# Substitutions in an antibody Fv against ApaG

The target is protein ApaG from Vibrio atlanticus: MDISTPCIKCQVHSKYIEEQSEPSKNRYVFAYIITIKNLSKTTVQLMSRSWLITDSNGKQLTIEGDGVVGQQPVIEANDEYTYTSGTVIETPVGVMQGHYVMTDHKGIDFITEVDPFRLAIPNILN

Our starting Fv, numbered sequentially along each chain, is: VH: QVQLVQSGAEVKKPGASVKVSCKAFGYTFTDHELHWVRQAPGQGLEWVGWISPYSGGTNYAQKFQGRVTMTRDTSISTAYMELSRLRSDDTAVYYCARLKLFDHDEDIWGQGTMVTVSS VL: DIQMTQSPSSVSASVGDRVTIACRASESITNLLNWYQQRPGKAPQLLIYAASNLESGVPSRFSGSGSGTDFTLTINSLQPEDFATYYCQQNSGGTATFGGGTKLEIK

The predicted pose of the binder on its target:
Amino acid sequence: MDISTPCIKCQVHSKYIEEQSEPSKNRYVFAYIITIKNLSKTTVQLMSRSWLITDSNGKQLTIEGDGVVGQQPVIEANDEYTYTSGTVIETPVGVMQGHYVMTDHKGIDFITEVDPFRLAIPNILN
Amino acid sequence: QVQLVQSGAEVKKPGASVKVSCKAFGYTFTDHELHWVRQAPGQGLEWVGWISPYSGGTNYAQKFQGRVTMTRDTSISTAYMELSRLRSDDTAVYYCARLKLFDHDEDIWGQGTMVTVSS
Amino acid sequence: DIQMTQSPSSVSASVGDRVTIACRASESITNLLNWYQQRPGKAPQLLIYAASNLESGVPSRFSGSGSGTDFTLTINSLQPEDFATYYCQQNSGGTATFGGGTKLEIK
Repeated sequence: MDISTPCIKCQVHSKYIEEQSEPSKNRYVFAYIITIKNLSKTTVQLMSRSWLITDSNGKQLTIEGDGVVGQQPVIEANDEYTYTSGTVIETPVGVMQGHYVMTDHKGIDFITEVDPFRLAIPNILN
Repeated sequence: QVQLVQSGAEVKKPGASVKVSCKAFGYTFTDHELHWVRQAPGQGLEWVGWISPYSGGTNYAQKFQGRVTMTRDTSISTAYMELSRLRSDDTAVYYCARLKLFDHDEDIWGQGTMVTVSS
Repeated sequence: DIQMTQSPSSVSASVGDRVTIACRASESITNLLNWYQQRPGKAPQLLIYAASNLESGVPSRFSGSGSGTDFTLTINSLQPEDFATYYCQQNSGGTATFGGGTKLEIK
């Protein structure tokens, strides 16, 4: 019985990019590497993404759009897709969260949530 | 639609100052850095600097330190670039732009403002 | 400021040719390099961002490669509308400097 949506797992690694940042001007650049794993028995396709980025002053940036890095990848069963993107925030710490809209093999849309993850410069202790 | 609209052409004498404006439409002005880029006739693109409309923070190319001032008025979504002590080699088209860094950014250029410096 | 050196400064080519343009940064910029096309009298238009990603609406005959300090723009099967000036532009170190440009002229 099934199965209402395909099983997708997202792994995220974020990294502070010191050489692209300028803390004296409140410019903190972070890269994030996302691996999207299709643990389902059928093909899926990533259609769009939606991000909310919140800095430690409470400023919020919403990012929405088709695809990722100019692509709407088709991810075969038991395969994965990895991409790198990034963002600039005005504080040394922030949080990013959101989701992808994907389609299953029948062309039906579904949501894949991405757990909130931290954007932080090194040596921030909580 | 996202758009940057610049002030009109200017003719100036050497030693004067010019202030070019850039008004943003269709997006939250304070969310994105604005860059200024110039191009002298028949020459390449030359980066002048950027401003954060949120904080007012700026970064200028070394060549323009001490002669350029970038400001903004967030109440009217407008950025400004002022260049002082003008000389003939400052004759150029001056663009404001959002420059794309990551896939979710948008690359947006104003129409350009011709500044002519002649005696 | 990071210096961007672009070569050649001009190239003459025919429709259907393959053209390669090089750009070198004075220090590593990772993959944070854009390529622009500029036609006379127009603002620059983005072709490639982050070294190799094609901007939406840009034909697939354009491609970019490289990382660190050495980057390449390639145009496969040149078309009449591709005769323009091309610029690289770095997005590292809190600055956004441009290469000197490459003028692509019809032979």

Every structure and effect described here comes from computation, and none has been measured by experiment.

## Heavy-chain Y54H and light-chain G93N

We begin with heavy-chain Y54H in CDR-H2 and light-chain G93N in CDR-L3, which together leave predicted binding about level. The tyrosine lies against target K59 and E90, whereas histidine gives up K59 and adds a hydrogen bond to E90. Light-chain position 93 still bonds to target E19 backbone to backbone, which needs no particular side chain. The starting design remains the template, meaning the best design so far, on which each candidate is built.

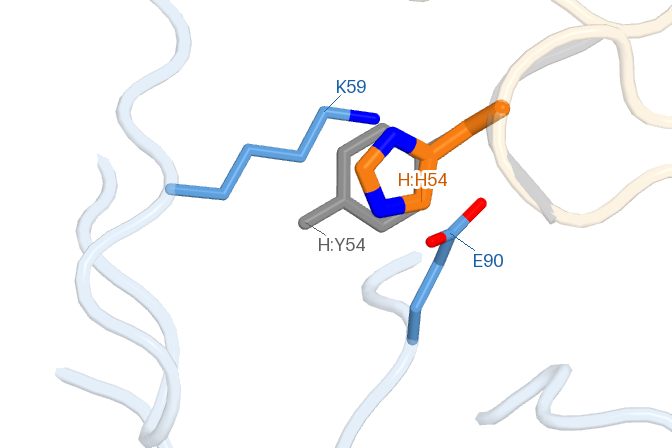
Heavy-chain Y54H is shown with the old side chain in gray, the new one in orange, and target K59 and E90 in blue. The close-ups each come from a single predicted structure, whose polar contacts are dashed; the discussion ignores those that don't recur across predictions.

## Heavy-chain Y54D

With heavy-chain Y54D, the candidate is expected to be a weaker binder. Aspartate forms a salt bridge with target K59, but it also puts a negative charge beside target E90, where the ring used to rest. That repulsion probably outweighs both the bridge and the hydrogen bonds gained elsewhere.

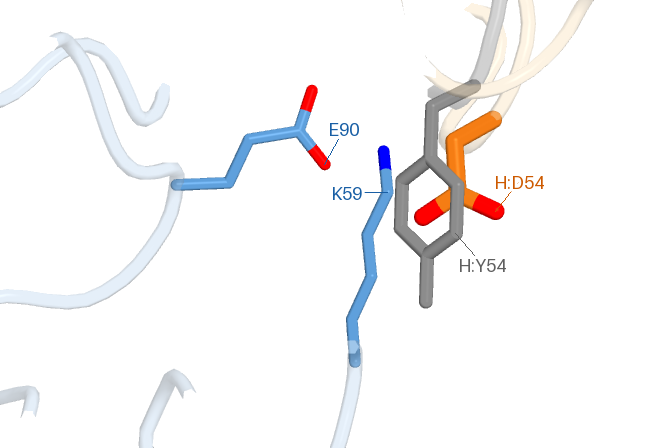
Heavy-chain Y54D appears beside target K59 and E90.

## Heavy-chain Y54W and H104L

Combining heavy-chain Y54W with H104L, in CDR-H3, gives a poorer predicted binder. In the template, heavy-chain H104 rests on target I63 and hydrogen-bonds to the backbone of target G86. The candidate cannot be placed reliably on the target, so we have no new contacts to read and cannot divide the blame.

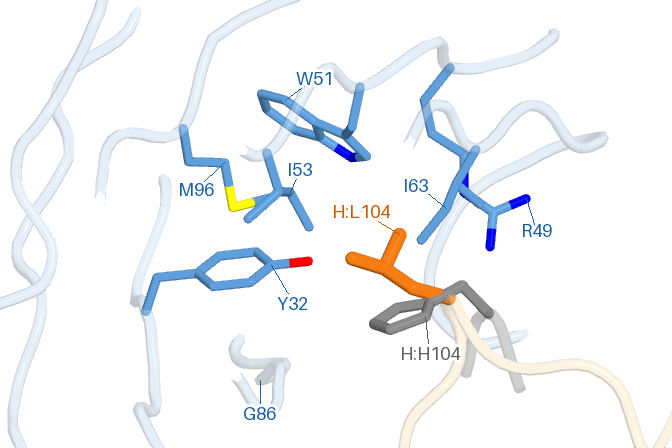
Heavy-chain H104L is drawn among target residues including Y32, R49, I63 and G86.

## Heavy-chain H104S

Heavy-chain H104S is computed to be roughly neutral. Serine keeps both the contact with target I63 and the bond to G86, so the histidine ring seems dispensable. Next door, heavy-chain D103 gains a backbone hydrogen bond to target R49 and loses its bond to S85. The template keeps histidine.

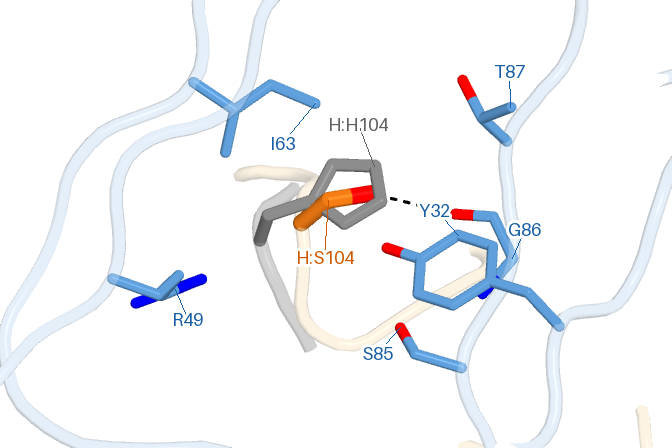
Heavy-chain H104S is shown with nearby target R49, I63, S85 and G86.

## Light-chain T30L

In CDR-L1, light-chain T30L makes little predicted difference. Threonine's hydrogen bond to target Q20 gives way to leucine leaning on target I17, while the backbone of light-chain I29 picks up Q20. It looks like an even trade, and the template stands.

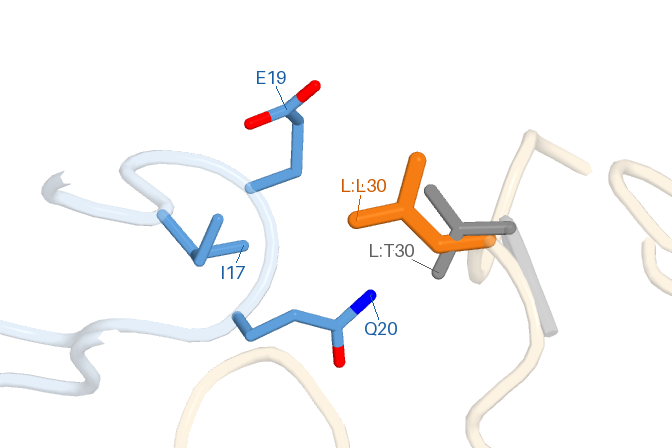
Light-chain T30L appears with target I17, E19 and Q20.

## Light-chain T30Y

The light-chain T30Y candidate is expected to bind about as well as the template. Tyrosine only grazes target Q20 and T84, and the backbone of light-chain I29 again bonds to Q20. Threonine stays, although its own hydrogen bond appears replaceable.

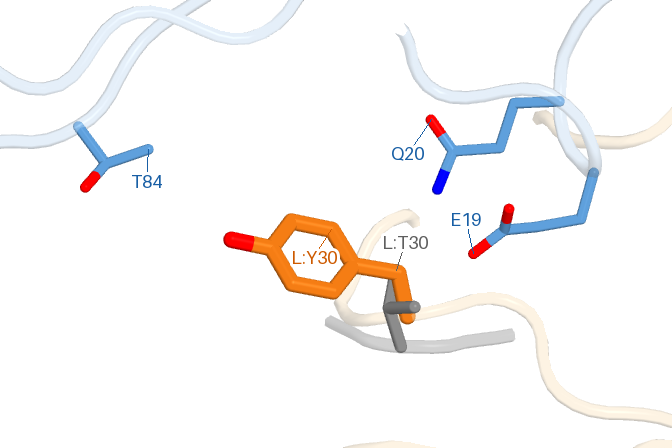
Light-chain T30Y is drawn with target E19, Q20 and T84.

## Light-chain N53W

Light-chain N53W, in CDR-L2, brings neither a predicted gain nor a loss. Neither asparagine nor tryptophan holds a lasting contact with the target, so the extra hydrophobic surface probably has nothing to bury itself against. It is not carried forward.

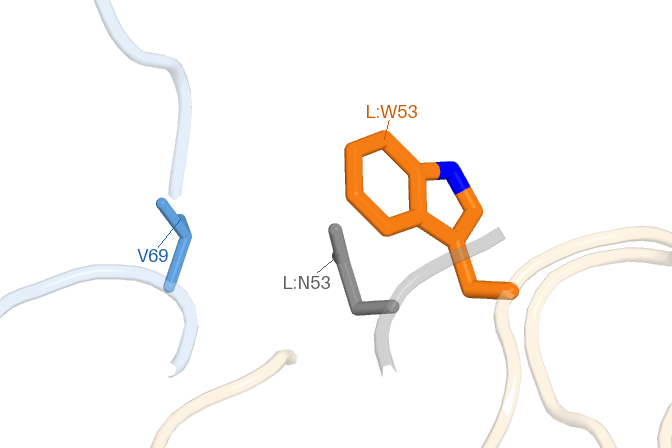
Light-chain N53W is shown with target V69.

## Heavy-chain E33D and light-chain Y49N

Heavy-chain E33D in CDR-H1, paired with light-chain Y49N in the framework, is computed to be unfavorable. In the template, the glutamate lies along target R27 and forms a salt bridge with it, while the tyrosine just brushes target V69 and G70. No trustworthy arrangement emerges for the candidate. The shorter aspartate may fail to reach R27, but this pair cannot establish that.

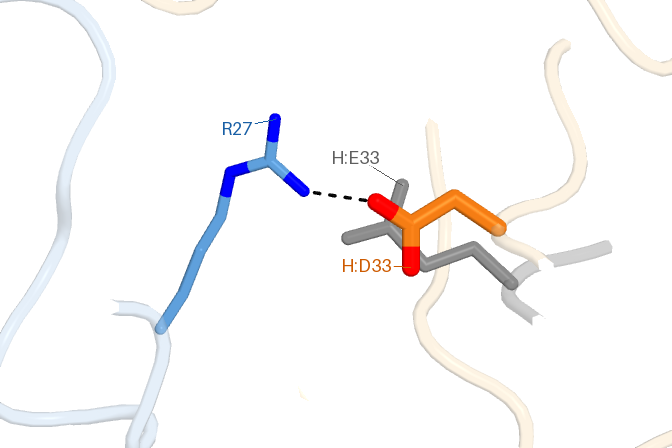
Heavy-chain E33D appears with target R27.

## Heavy-chain H104I

Heavy-chain H104I on its own is a predicted loss. As with the candidate carrying leucine here, the complex is too uncertain to show what becomes of the contacts with target I63 and G86. Since serine is tolerated, we can infer that this site prefers a polar side chain to a branched hydrocarbon.

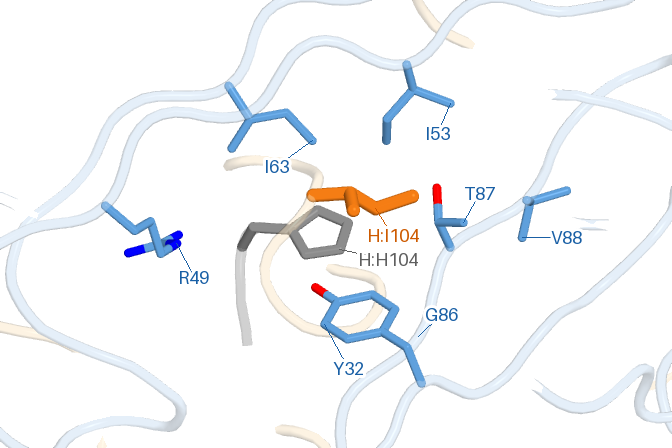
Heavy-chain H104I is drawn among target residues including Y32, R49, I63 and G86.

## Heavy-chain D31F and T58F

Heavy-chain D31F in CDR-H1 and T58F in CDR-H2 together make a poorer predicted binder. The original aspartate rests against target L61, and the threonine only skims target K25. The rings may be too bulky, but without a dependable structure we cannot say which is responsible. Our template is still the starting design.

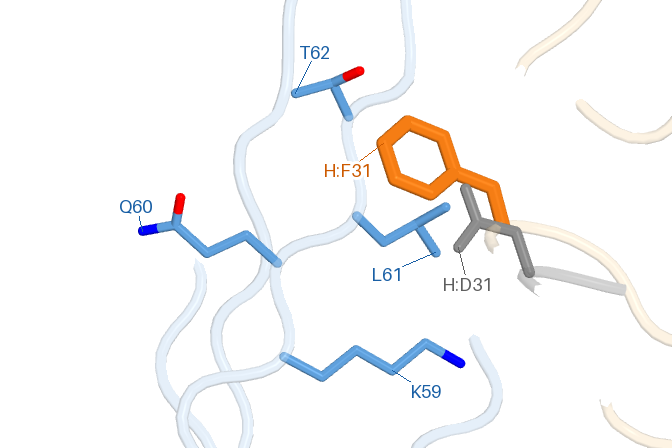
Heavy-chain D31F is shown alongside target K59, Q60, L61 and T62.

## Heavy-chain H104N and light-chain S92Y

With heavy-chain H104N and light-chain S92Y, the candidate is expected to be a much stronger binder, and it becomes the template. Asparagine stays against target I63 and hydrogen-bonds to target Y32 and R49, partners that suit an amide able both to donate and to accept. In CDR-L3, tyrosine settles against target E19 and Q20, which serine hardly reaches.

Hydrogen bonds also appear from heavy-chain N59 to target K25, from the heavy-chain D103 backbone to target R49, and from light-chain Y49 to the target G70 backbone. Either substitution could contribute, so the credit belongs to the pair.

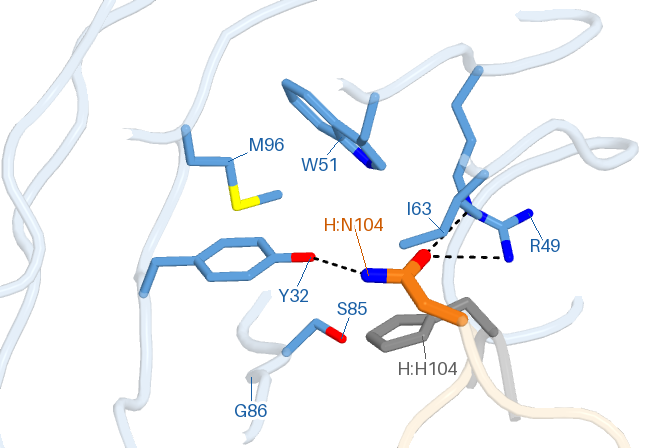
Heavy-chain H104N appears among target residues including Y32, R49, W51 and I63.

## Light-chain Y49N and N53L

Predicted binding holds steady with light-chain Y49N and N53L, and neither is kept. Position 49 loses its bond to target G70, while position 53 remains at the fringe of target V69. Tolerance of Y49N here casts suspicion on heavy-chain E33D in the earlier pair, though the template has since changed.

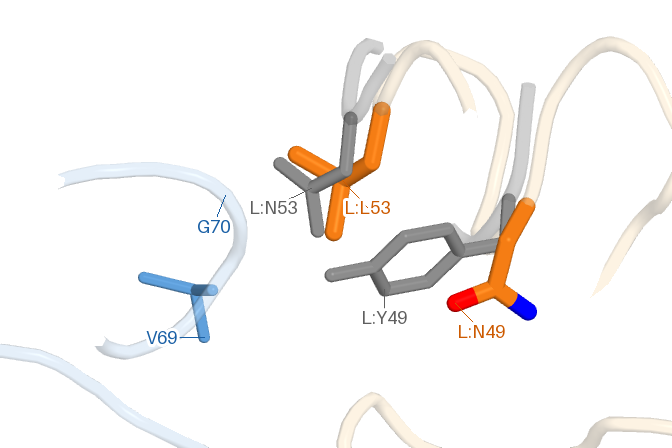
Light-chain Y49N and N53L are drawn with target V69 and G70.

## Heavy-chain N104E

Heavy-chain N104E is computed to be unfavorable. Its contacts look attractive: glutamate retains target Y32 and I63, bonds to W51 and forms a salt bridge with R49. However, heavy-chain F102 and D103 both lose their hold on target S85. A longer, charged side chain may unsettle the loop or be costly to bury, and asparagine stays.

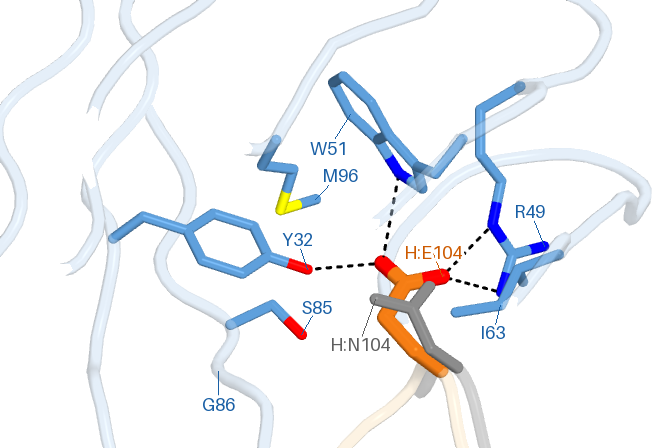
Heavy-chain N104E is shown with surrounding target Y32, R49, W51, I63 and S85.

## Heavy-chain S55R and light-chain Y92K

Heavy-chain S55R with light-chain Y92K yields a comparable predicted binder, leaving the template unchanged. In CDR-H2, arginine exchanges serine's glancing contact with target E90 for a hydrogen bond to target N57. Lysine lies against target E19 and Q20 as tyrosine does, with no salt bridge. Heavy-chain W50 loses contact with target R27, so gains and losses may cancel.

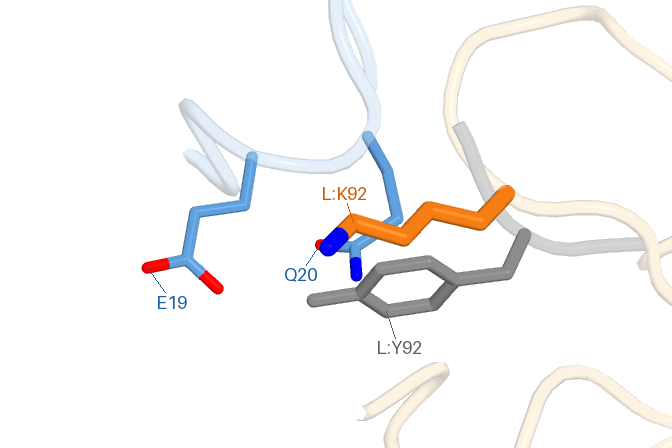
Light-chain Y92K appears beside target E19 and Q20.

## Heavy-chain Y54Q

Heavy-chain Y54Q has essentially no computed effect and is not adopted. Glutamine preserves tyrosine's contacts with target K59 and E90 and adds a hydrogen bond to K59. A neutral polar side chain spanning both charges can apparently stand in for the ring.

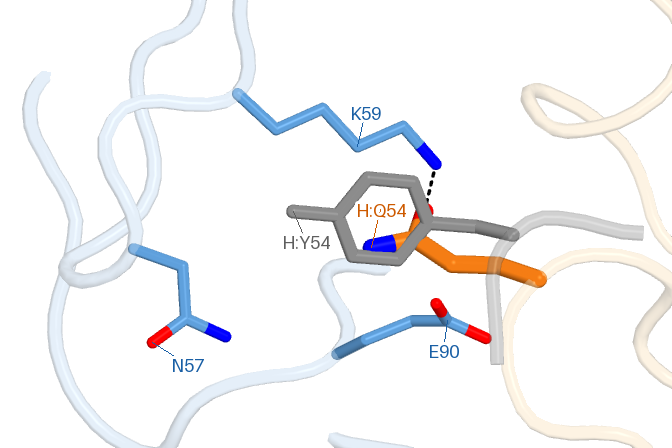
Heavy-chain Y54Q is drawn with target N57, K59 and E90.

## Light-chain Y92L

Light-chain Y92L is a predicted gain and enters the template. Leucine covers the same target residues, E19 and Q20, and neighboring light-chain G93 recovers its backbone bond with E19. The smaller side chain may let the loop sit better. Still, heavy-chain N59 and light-chain Y49 lose hydrogen bonds, so the contacts explain the result only in part.

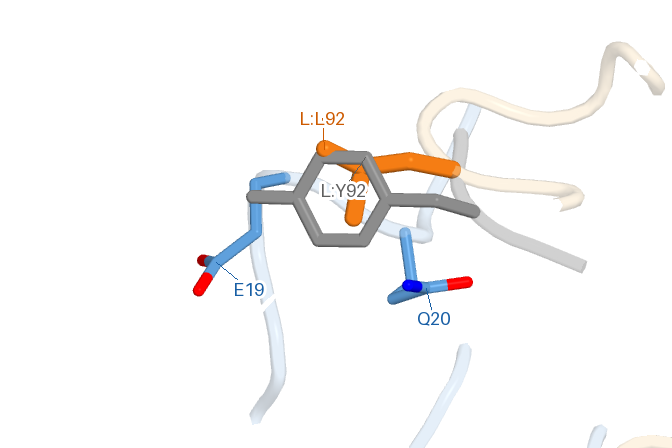
Light-chain Y92L is shown next to target E19 and Q20.

## Light-chain L92R

Light-chain L92R produces a better predicted binder, which takes over as the template. Arginine lies against target E19, and its backbone now hydrogen-bonds to target Q20, where leucine offers only packing. A positive charge near E19 could help, but no salt bridge appears, and the lysine candidate shows no gain over tyrosine. Backbone placement may therefore matter more than charge.

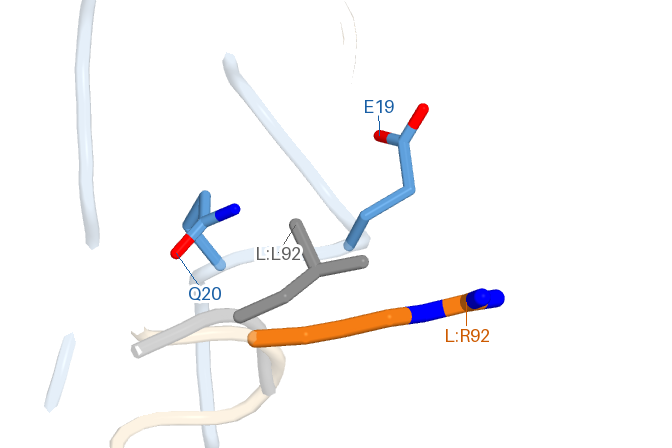
Light-chain L92R appears with target E19 and Q20.

## Heavy-chain Y54L

The heavy-chain Y54L candidate is expected to be a far weaker binder, so tyrosine stays. Leucine still touches target K59 but loses E90. The backbones of heavy-chain T30 and D31 also lose their bonds to K59, and heavy-chain E33 no longer lies along target R27. A purely nonpolar side chain seems to suit this charged patch badly, with disruption spreading into CDR-H1.

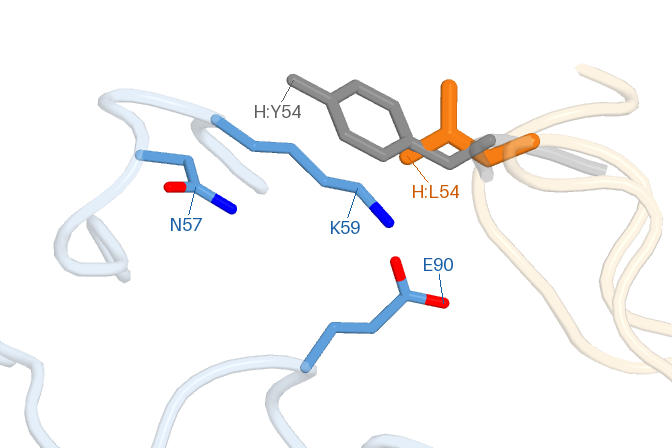
Heavy-chain Y54L is drawn with target N57, K59 and E90.

## Heavy-chain H104N and light-chain S92R

The best design overall carries heavy-chain H104N and light-chain S92R, the latter reached through tyrosine and leucine. It is a far better predicted binder than the start, and its interface is modelled with confidence.

Its sequence is: VH: QVQLVQSGAEVKKPGASVKVSCKAFGYTFTDHELHWVRQAPGQGLEWVGWISPYSGGTNYAQKFQGRVTMTRDTSISTAYMELSRLRSDDTAVYYCARLKLFDNDEDIWGQGTMVTVSS VL: DIQMTQSPSSVSASVGDRVTIACRASESITNLLNWYQQRPGKAPQLLIYAASNLESGVPSRFSGSGSGTDFTLTINSLQPEDFATYYCQQNRGGTATFGGGTKLEIK

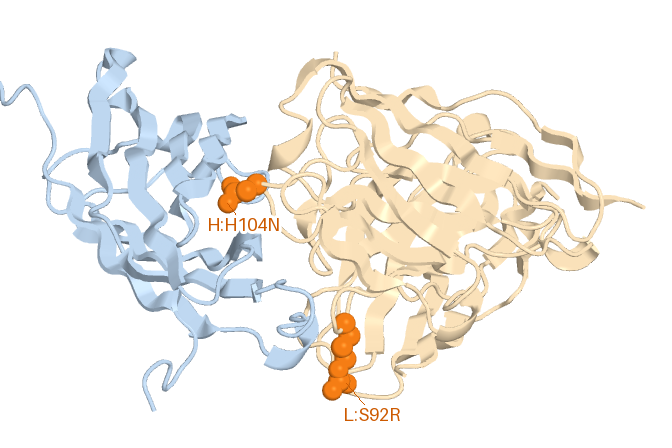
The whole complex shows the target in pale blue and the binder in pale orange, with heavy-chain N104 and light-chain R92 as orange spheres.

So what does ApaG want from a binder? The predictions favor an interface built around CDR-H3. Heavy-chain F102 lies across target V29 and S85 to T87, and heavy-chain D103 pairs with target R49, although neither is varied here. Heavy-chain position 104 does best with a compact, neutral polar side chain, with asparagine reaching target Y32 and R49.

Around that core, the predictions favor keeping heavy-chain E33 against target R27, and an uncharged residue capable of hydrogen bonding, such as tyrosine or glutamine, at heavy-chain position 54 beside target K59 and E90. Light-chain position 92 does best with arginine, resting on target E19 while the CDR-L3 backbone bonds to E19 and Q20.

The substitutions tried at light-chain positions 30 and 53 offer little. The predictions argue against branched hydrophobic residues or glutamate at heavy-chain position 104, and against leucine or aspartate at heavy-chain position 54. At both sites, a candidate that gains a salt bridge is still a predicted loss, so a new contact has to be weighed against what it disturbs.